Scientist: The starting design is a 63-residue minibinder against a restriction endonuclease, possibly just one domain of the enzyme.

Target: MGKIAFDLKSTYRRGGNTVSGFTLGAFTGYFRQRHSTKNITFPYEQYAAHFVLGVIYSRSDEAVDERRIYTLDNLQDIVSVVKDFTLLLREKWRIASDRPGSGNTKNIGSMRDIQALVEGKGPFAPYGEEVFDDYWMNYLTKDMARAIDSAVPYRNLEEYWEWRDRVRRRG

Starting binder: SLKFRAKKMLEDQEEFKKSAKKLFEDPEVQKILKKYPAFTKKMITYLNEGEFDNIQEIEIEEE

How does it sit?

Colleague: Three helices cover a largely hydrophobic face of the target's sheet, including Phe6, Phe51, Leu53, Leu87 and Leu89, along with nearby Phe85. The binder's tail pairs, backbone to backbone, with the target's first strand. All the structures and outcomes here are model predictions, untested by experiment.

Scientist: How would you describe the impact of swapping the binder's serine 19 to alanine?

Colleague: Positive for predicted binding, so it carries forward. Ser19, in the first helix, lies against the target's Phe85 and hydrogen-bonds to its backbone. Alanine gives up the bond but keeps the packing. A small, nonpolar side chain that favors helices probably suits this spot beside an aromatic ring.

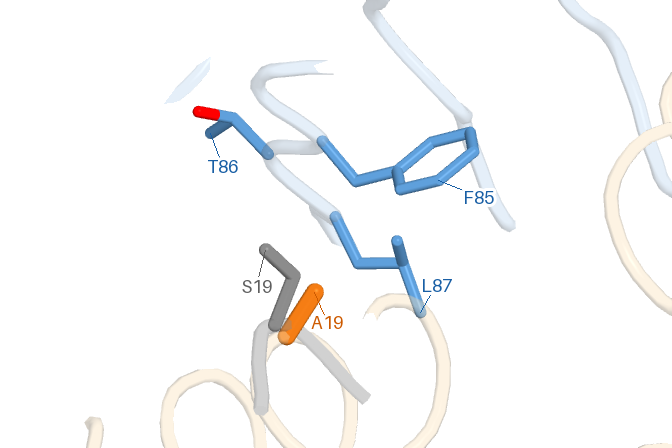
Serine 19 to alanine near the target's Phe85, Thr86 and Leu87, with the old side chain gray, the new one orange and target residues blue. Each close-up shows one of several predicted models, with close polar atoms joined by dashes; the text goes by what most predictions agree on, which may be fewer bonds.

Scientist: Each round builds on the best design so far, then. What's your estimate for methionine 9 to leucine: does it strengthen, weaken or preserve binding?

Colleague: Preserves it, by this estimate, and we keep methionine. From the first helix, Met9 reaches the target's Val55, Val82 and Phe85. Leucine finds no lasting contact and the pose shifts, so those contacts seem dispensable.

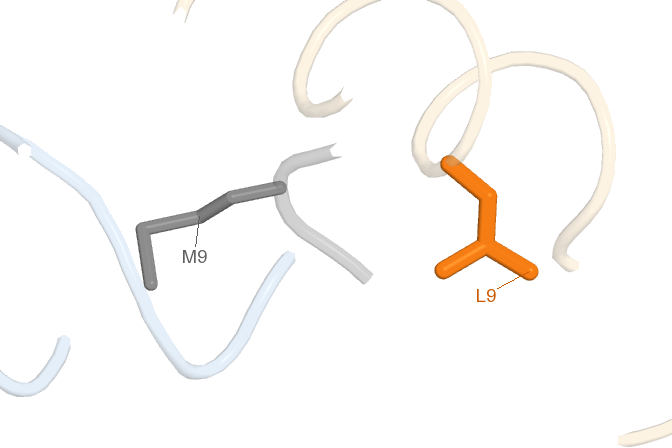
Methionine 9 to leucine, with the old binder laid onto the new pose and no target residue close enough to draw.

Scientist: So if I change glutamate 57 to histidine, does binding go down?

Colleague: No, it's predicted to go up, and the swap stays. In the best design so far, Glu57 sits in the binder's strand without a steady partner. Histidine hydrogen-bonds to the target's Asp7, and the binder's Glu59 gains a bond to the backbone of the target's Thr41. Putting a hydrogen-bond donor in place of a negative charge near an aspartate plausibly explains the gain.

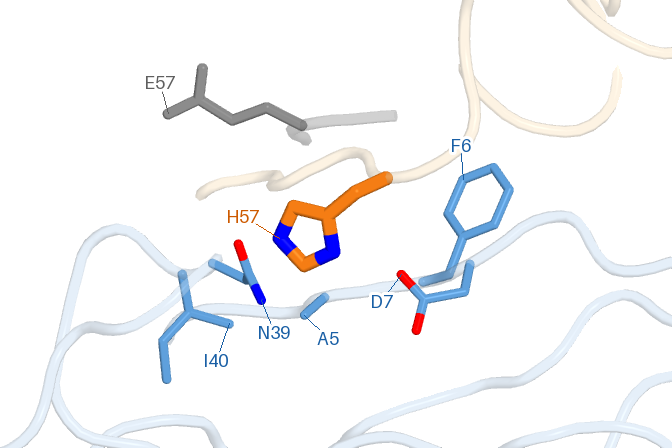
Glutamate 57 to histidine near the target's Ala5, Phe6 and Asp7, with the old binder laid onto the new pose.

Scientist: Rate phenylalanine 39 to histidine as a modification.

Colleague: Very harmful to predicted binding, so it's dropped. Phe39, in the third helix, nestles among the target's Ile4, Phe6, Phe51 and Leu89. Histidine still touches Ile4 and Phe6, and even hydrogen-bonds to the Ile4 backbone, but loses Phe51 and Leu89. That bond probably can't pay for placing a smaller, polar ring in an oily patch.

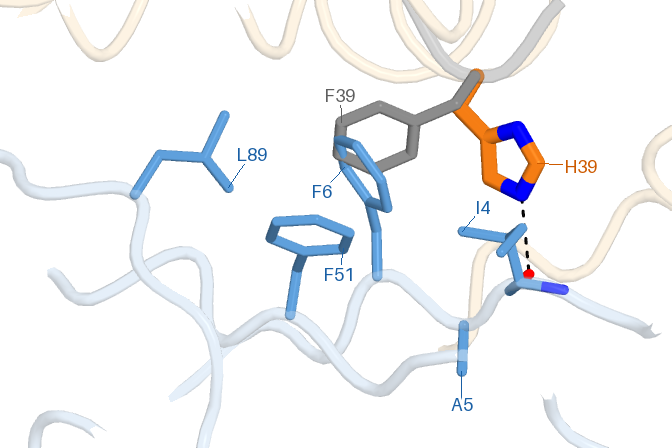
Phenylalanine 39 to histidine among the target's Ile4, Phe6, Phe51 and Leu89.

Scientist: Up, down or flat: binding after glutamate 63 to aspartate?

Colleague: Flat, as modelled, and we don't adopt it. The binder's last residue only grazes the target's Met1. The shorter aspartate has no steady contact, but there seems to be little to lose.

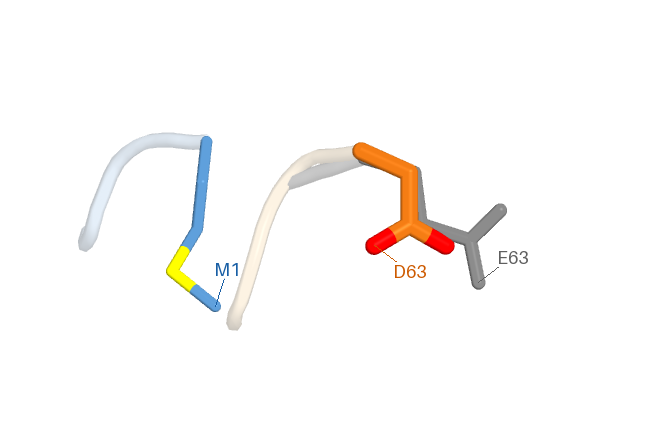
Glutamate 63 to aspartate beside the target's Met1.

Scientist: Does binding get worse or better with glutamine 56 to leucine?

Colleague: Neither, by the prediction, so glutamine stays. This strand position now pairs with the target's Leu8, having paired with Phe6 in the starting design. The hydrogen bonding runs between backbones, and leucine keeps it, which may be why the side chain matters little.

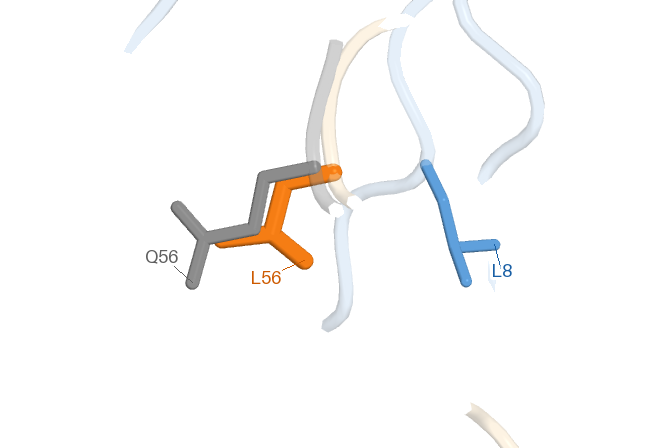
Glutamine 56 to leucine beside the target's Leu8.

Scientist: How would you describe the impact of glutamate 62 to leucine?

Colleague: Strongly negative for computed binding, and it's discarded. Glu62, just past the binder's strand, pairs with the backbone of the target's Gly2. Leucine keeps that and adds packing against Gly2 and Ile4. Elsewhere, though, the binder's Phe39 loses the target's Phe51, its Ile60 loses Phe6, and its Glu59 loses the Thr41 backbone bond. The new packing may pull the binder out of a better fit, though the contacts don't clearly explain so large a drop.

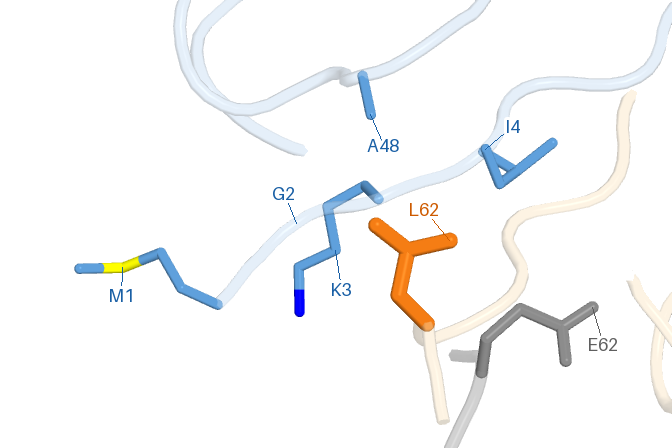
Glutamate 62 to leucine near the target's Gly2, Lys3 and Ile4.

Scientist: What's your estimate for serine 1 to glycine, methionine 9 to valine and asparagine 54 to aspartate together?

Colleague: They preserve binding, by this estimate, and none is kept. Position 1, at the binder's tip, and position 54, in the loop before its strand, have no stable contact before or after. Valine gives up Met9's contact with the target's Phe85, again suggesting that position 9 contributes little.

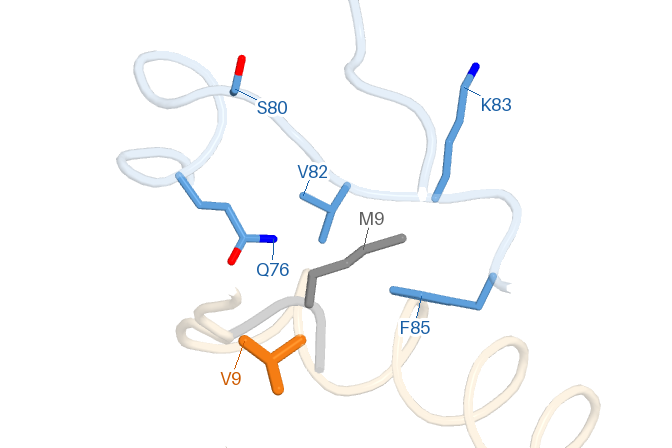
Methionine 9 to valine near the target's Val82, Lys83 and Phe85.

Scientist: If I introduce glutamate 63 to asparagine, does binding go down?

Colleague: No, it's expected to hold steady, and we keep glutamate. Both residues just brush the target's Met1, so the charge here appears unimportant.

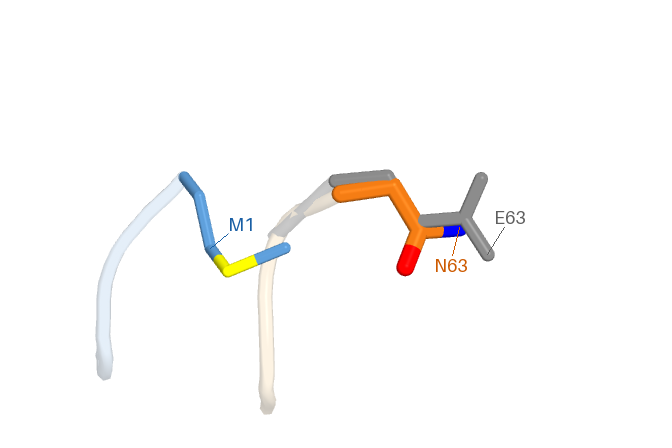
Glutamate 63 to asparagine beside the target's Met1.

Scientist: Rate this combination: lysine 42 to methionine, tyrosine 46 to isoleucine and isoleucine 55 to glycine.

Colleague: Beneficial to predicted binding, and all three carry forward. Lys42 and Tyr46, in the third helix, have no steady contact by this stage, whereas methionine and isoleucine both pack against the target's Phe6. At the start of the binder's strand, Ile55 only skims the target's Leu8, while glycine makes a backbone hydrogen bond with it. The binder's Phe52 also gains contact with the target's Lys9, Leu53 and Val55. Nonpolar cover for Phe6 and a more flexible entry to the strand could both help, but no swap can be credited alone.

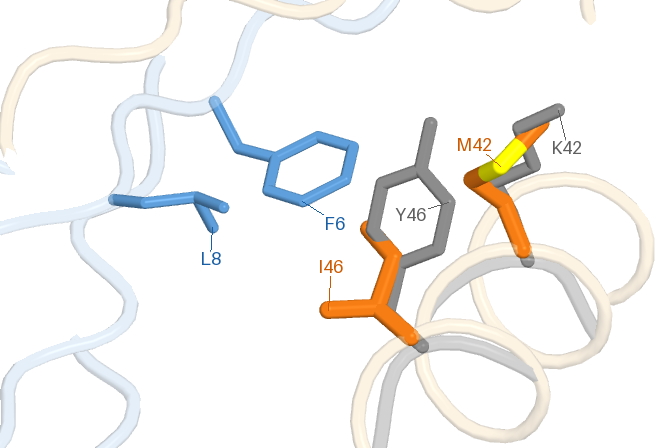
Tyrosine 46 to isoleucine and lysine 42 to methionine near the target's Phe6 and Leu8.

Scientist: Up, down or flat after glutamate 15 to glutamine, isoleucine 58 to alanine and glutamate 63 to histidine?

Colleague: Far down, as modelled, so none stays. In the first helix, Gln15 keeps the hydrogen bond to the backbone of the target's Asp84 and removes a pairing of like charges, but loses contact with Phe85. In the strand, Ala58 keeps its backbone bond and packing with the target's Phe6, though with much less side chain. Position 63 still just grazes the target's Met1. Thinner packing against the aromatic rings is a possible cause, but the swaps aren't separated.

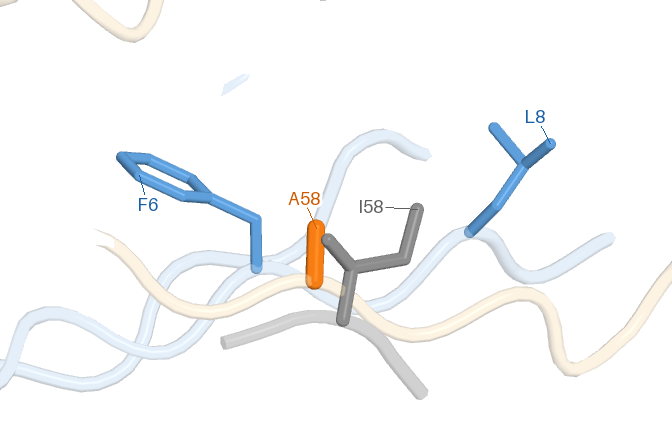
Isoleucine 58 to alanine near the target's Phe6 and Leu8.

Scientist: Is binding worse or better with phenylalanine 52 to leucine, glutamate 59 to arginine and glutamate 61 to leucine?

Colleague: Much worse, by the prediction, and they're set aside. Phe52, in the loop before the strand, rests on the target's Leu8, Lys9, Leu53 and Val55. In the strand, Glu59 touches the target's Ala5 and hydrogen-bonds to Thr41 and Tyr47, while Glu61 has only glancing contact with Gly2 and Lys3. None of the replacements holds a steady contact. Losing the ring or the glutamate's hydrogen bonds could each be costly, and this round can't divide the blame.

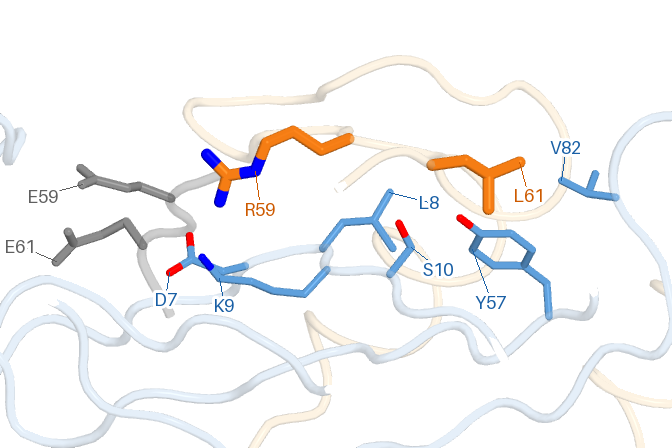
Glutamate 59 to arginine and glutamate 61 to leucine, with the old binder laid onto the new pose, near the target's Asp7, Leu8, Lys9 and Ser10.

Scientist: How would you describe the impact of glutamate 63 to asparagine, this time on the current best design?

Colleague: Negligible for predicted binding, so it isn't kept. As before, either residue makes only slight contact with the target's Met1.

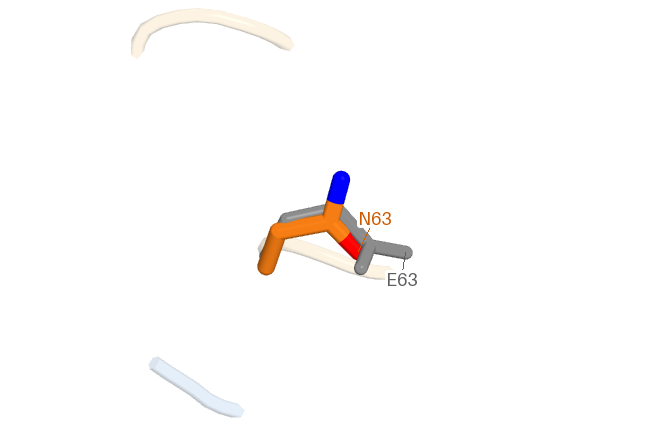
Glutamate 63 to asparagine, with no target residue close enough to draw.

Scientist: Does phenylalanine 52 to glutamate strengthen, weaken or preserve binding?

Colleague: Weakens it greatly, by this estimate, and phenylalanine stays. The ring's packing on the target's Leu8, Lys9, Leu53 and Val55 gives way to faint contact with Leu8 and Phe85. The binder's Asn54 also loses a hydrogen bond to the target's Ser10. This swap comes alone, so it shows that position 52 matters, probably because a carboxylate is a poor match for that mostly nonpolar surface.

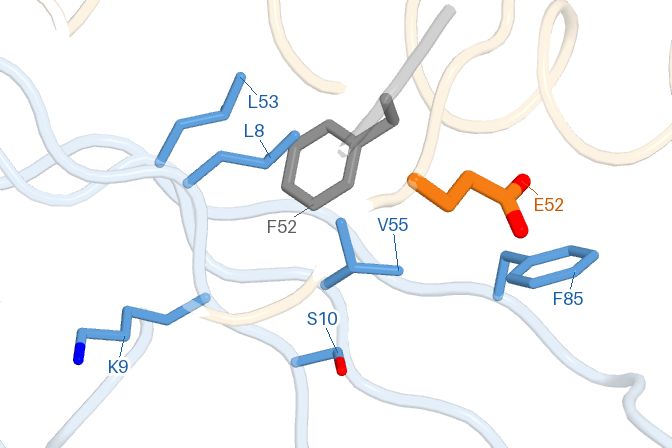
Phenylalanine 52 to glutamate near the target's Leu8, Lys9, Leu53, Val55 and Phe85.

Scientist: If I introduce leucine 2 to proline, does binding go down?

Colleague: No, it holds steady in the prediction, and we keep leucine. Neither has a lasting contact with the target. Proline often disrupts helices, but it's probably tolerated here because it falls at the very start of the first one.

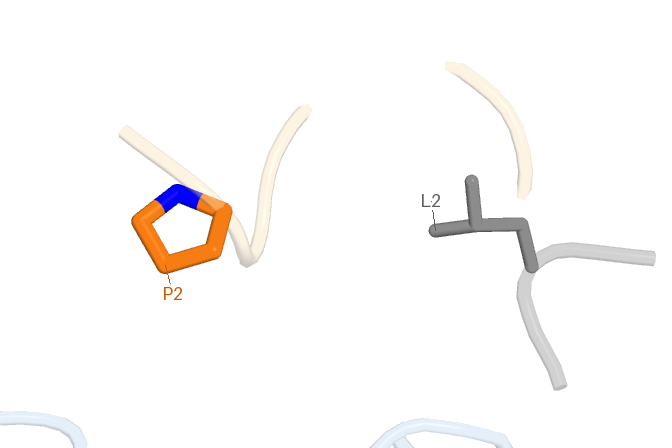
Leucine 2 to proline, with the old binder laid onto the new pose and no target residue close enough to draw.

Scientist: Rate phenylalanine 16 to leucine, leucine 23 to tyrosine and phenylalanine 52 to isoleucine together.

Colleague: Very harmful to predicted binding, so they're dropped. Beforehand, the first helix sets Phe16 on the target's Val55, Phe85 and Leu87, and Leu23 on Leu87, Leu88 and Leu89, while the binder's Phe52 covers the patch around Leu8. The variant can't be placed on the target with any confidence, so its contacts are unknown. Removing two rings and adding a bulky tyrosine may spoil the fit, but no single swap can be blamed.

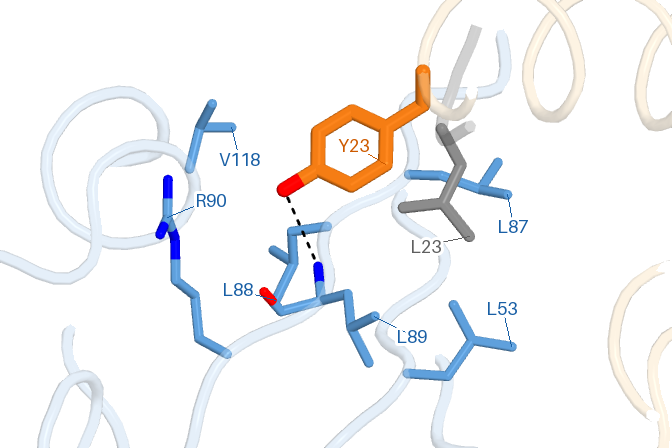
Leucine 23 to tyrosine near the target's Leu87, Leu88, Leu89 and Arg90.

Scientist: Which design comes out best overall?

Colleague: The one from round ten, carrying Ala19, Met42, Ile46, Gly55 and His57. It's predicted to bind far better than the start, with a confidently modelled interface.

Final binder: SLKFRAKKMLEDQEEFKKAAKKLFEDPEVQKILKKYPAFTKMMITILNEGEFDNGQHIEIEEE

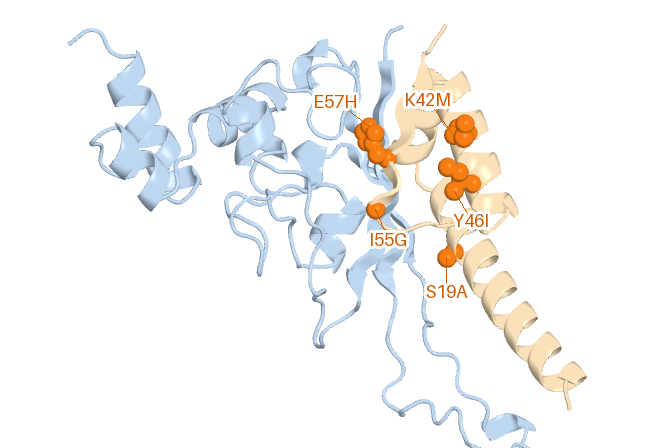
The whole final complex, with the target pale blue, the binder pale orange and side chains that differ from the start as orange spheres.

Scientist: So what does this target want from a binder?

Colleague: The predictions favor broad nonpolar cover of its sheet, with a strand paired along the edge. The clearest anchors are the binder's Phe39, over the target's Ile4, Phe6, Phe51 and Leu89, and its Phe52, over Leu8, Leu53 and Val55. Both appear to need a large hydrophobic ring. The binder's Phe16, Leu23, Met42, Ile46 and Ile58 extend that cover, though their separate contributions are unresolved.

The predictions also favor a small, nonpolar residue at binder position 19, against the target's Phe85, and histidine at 57, facing Asp7. Glycine fits at 55, and Glu59 supplies hydrogen bonds to the target's Thr41 and Tyr47. Binder positions 2, 9, 56 and 63 tolerate the swaps tried. Avoid polar or charged replacements for the anchors, and leucine at 62, where extra local packing comes with much weaker predicted binding.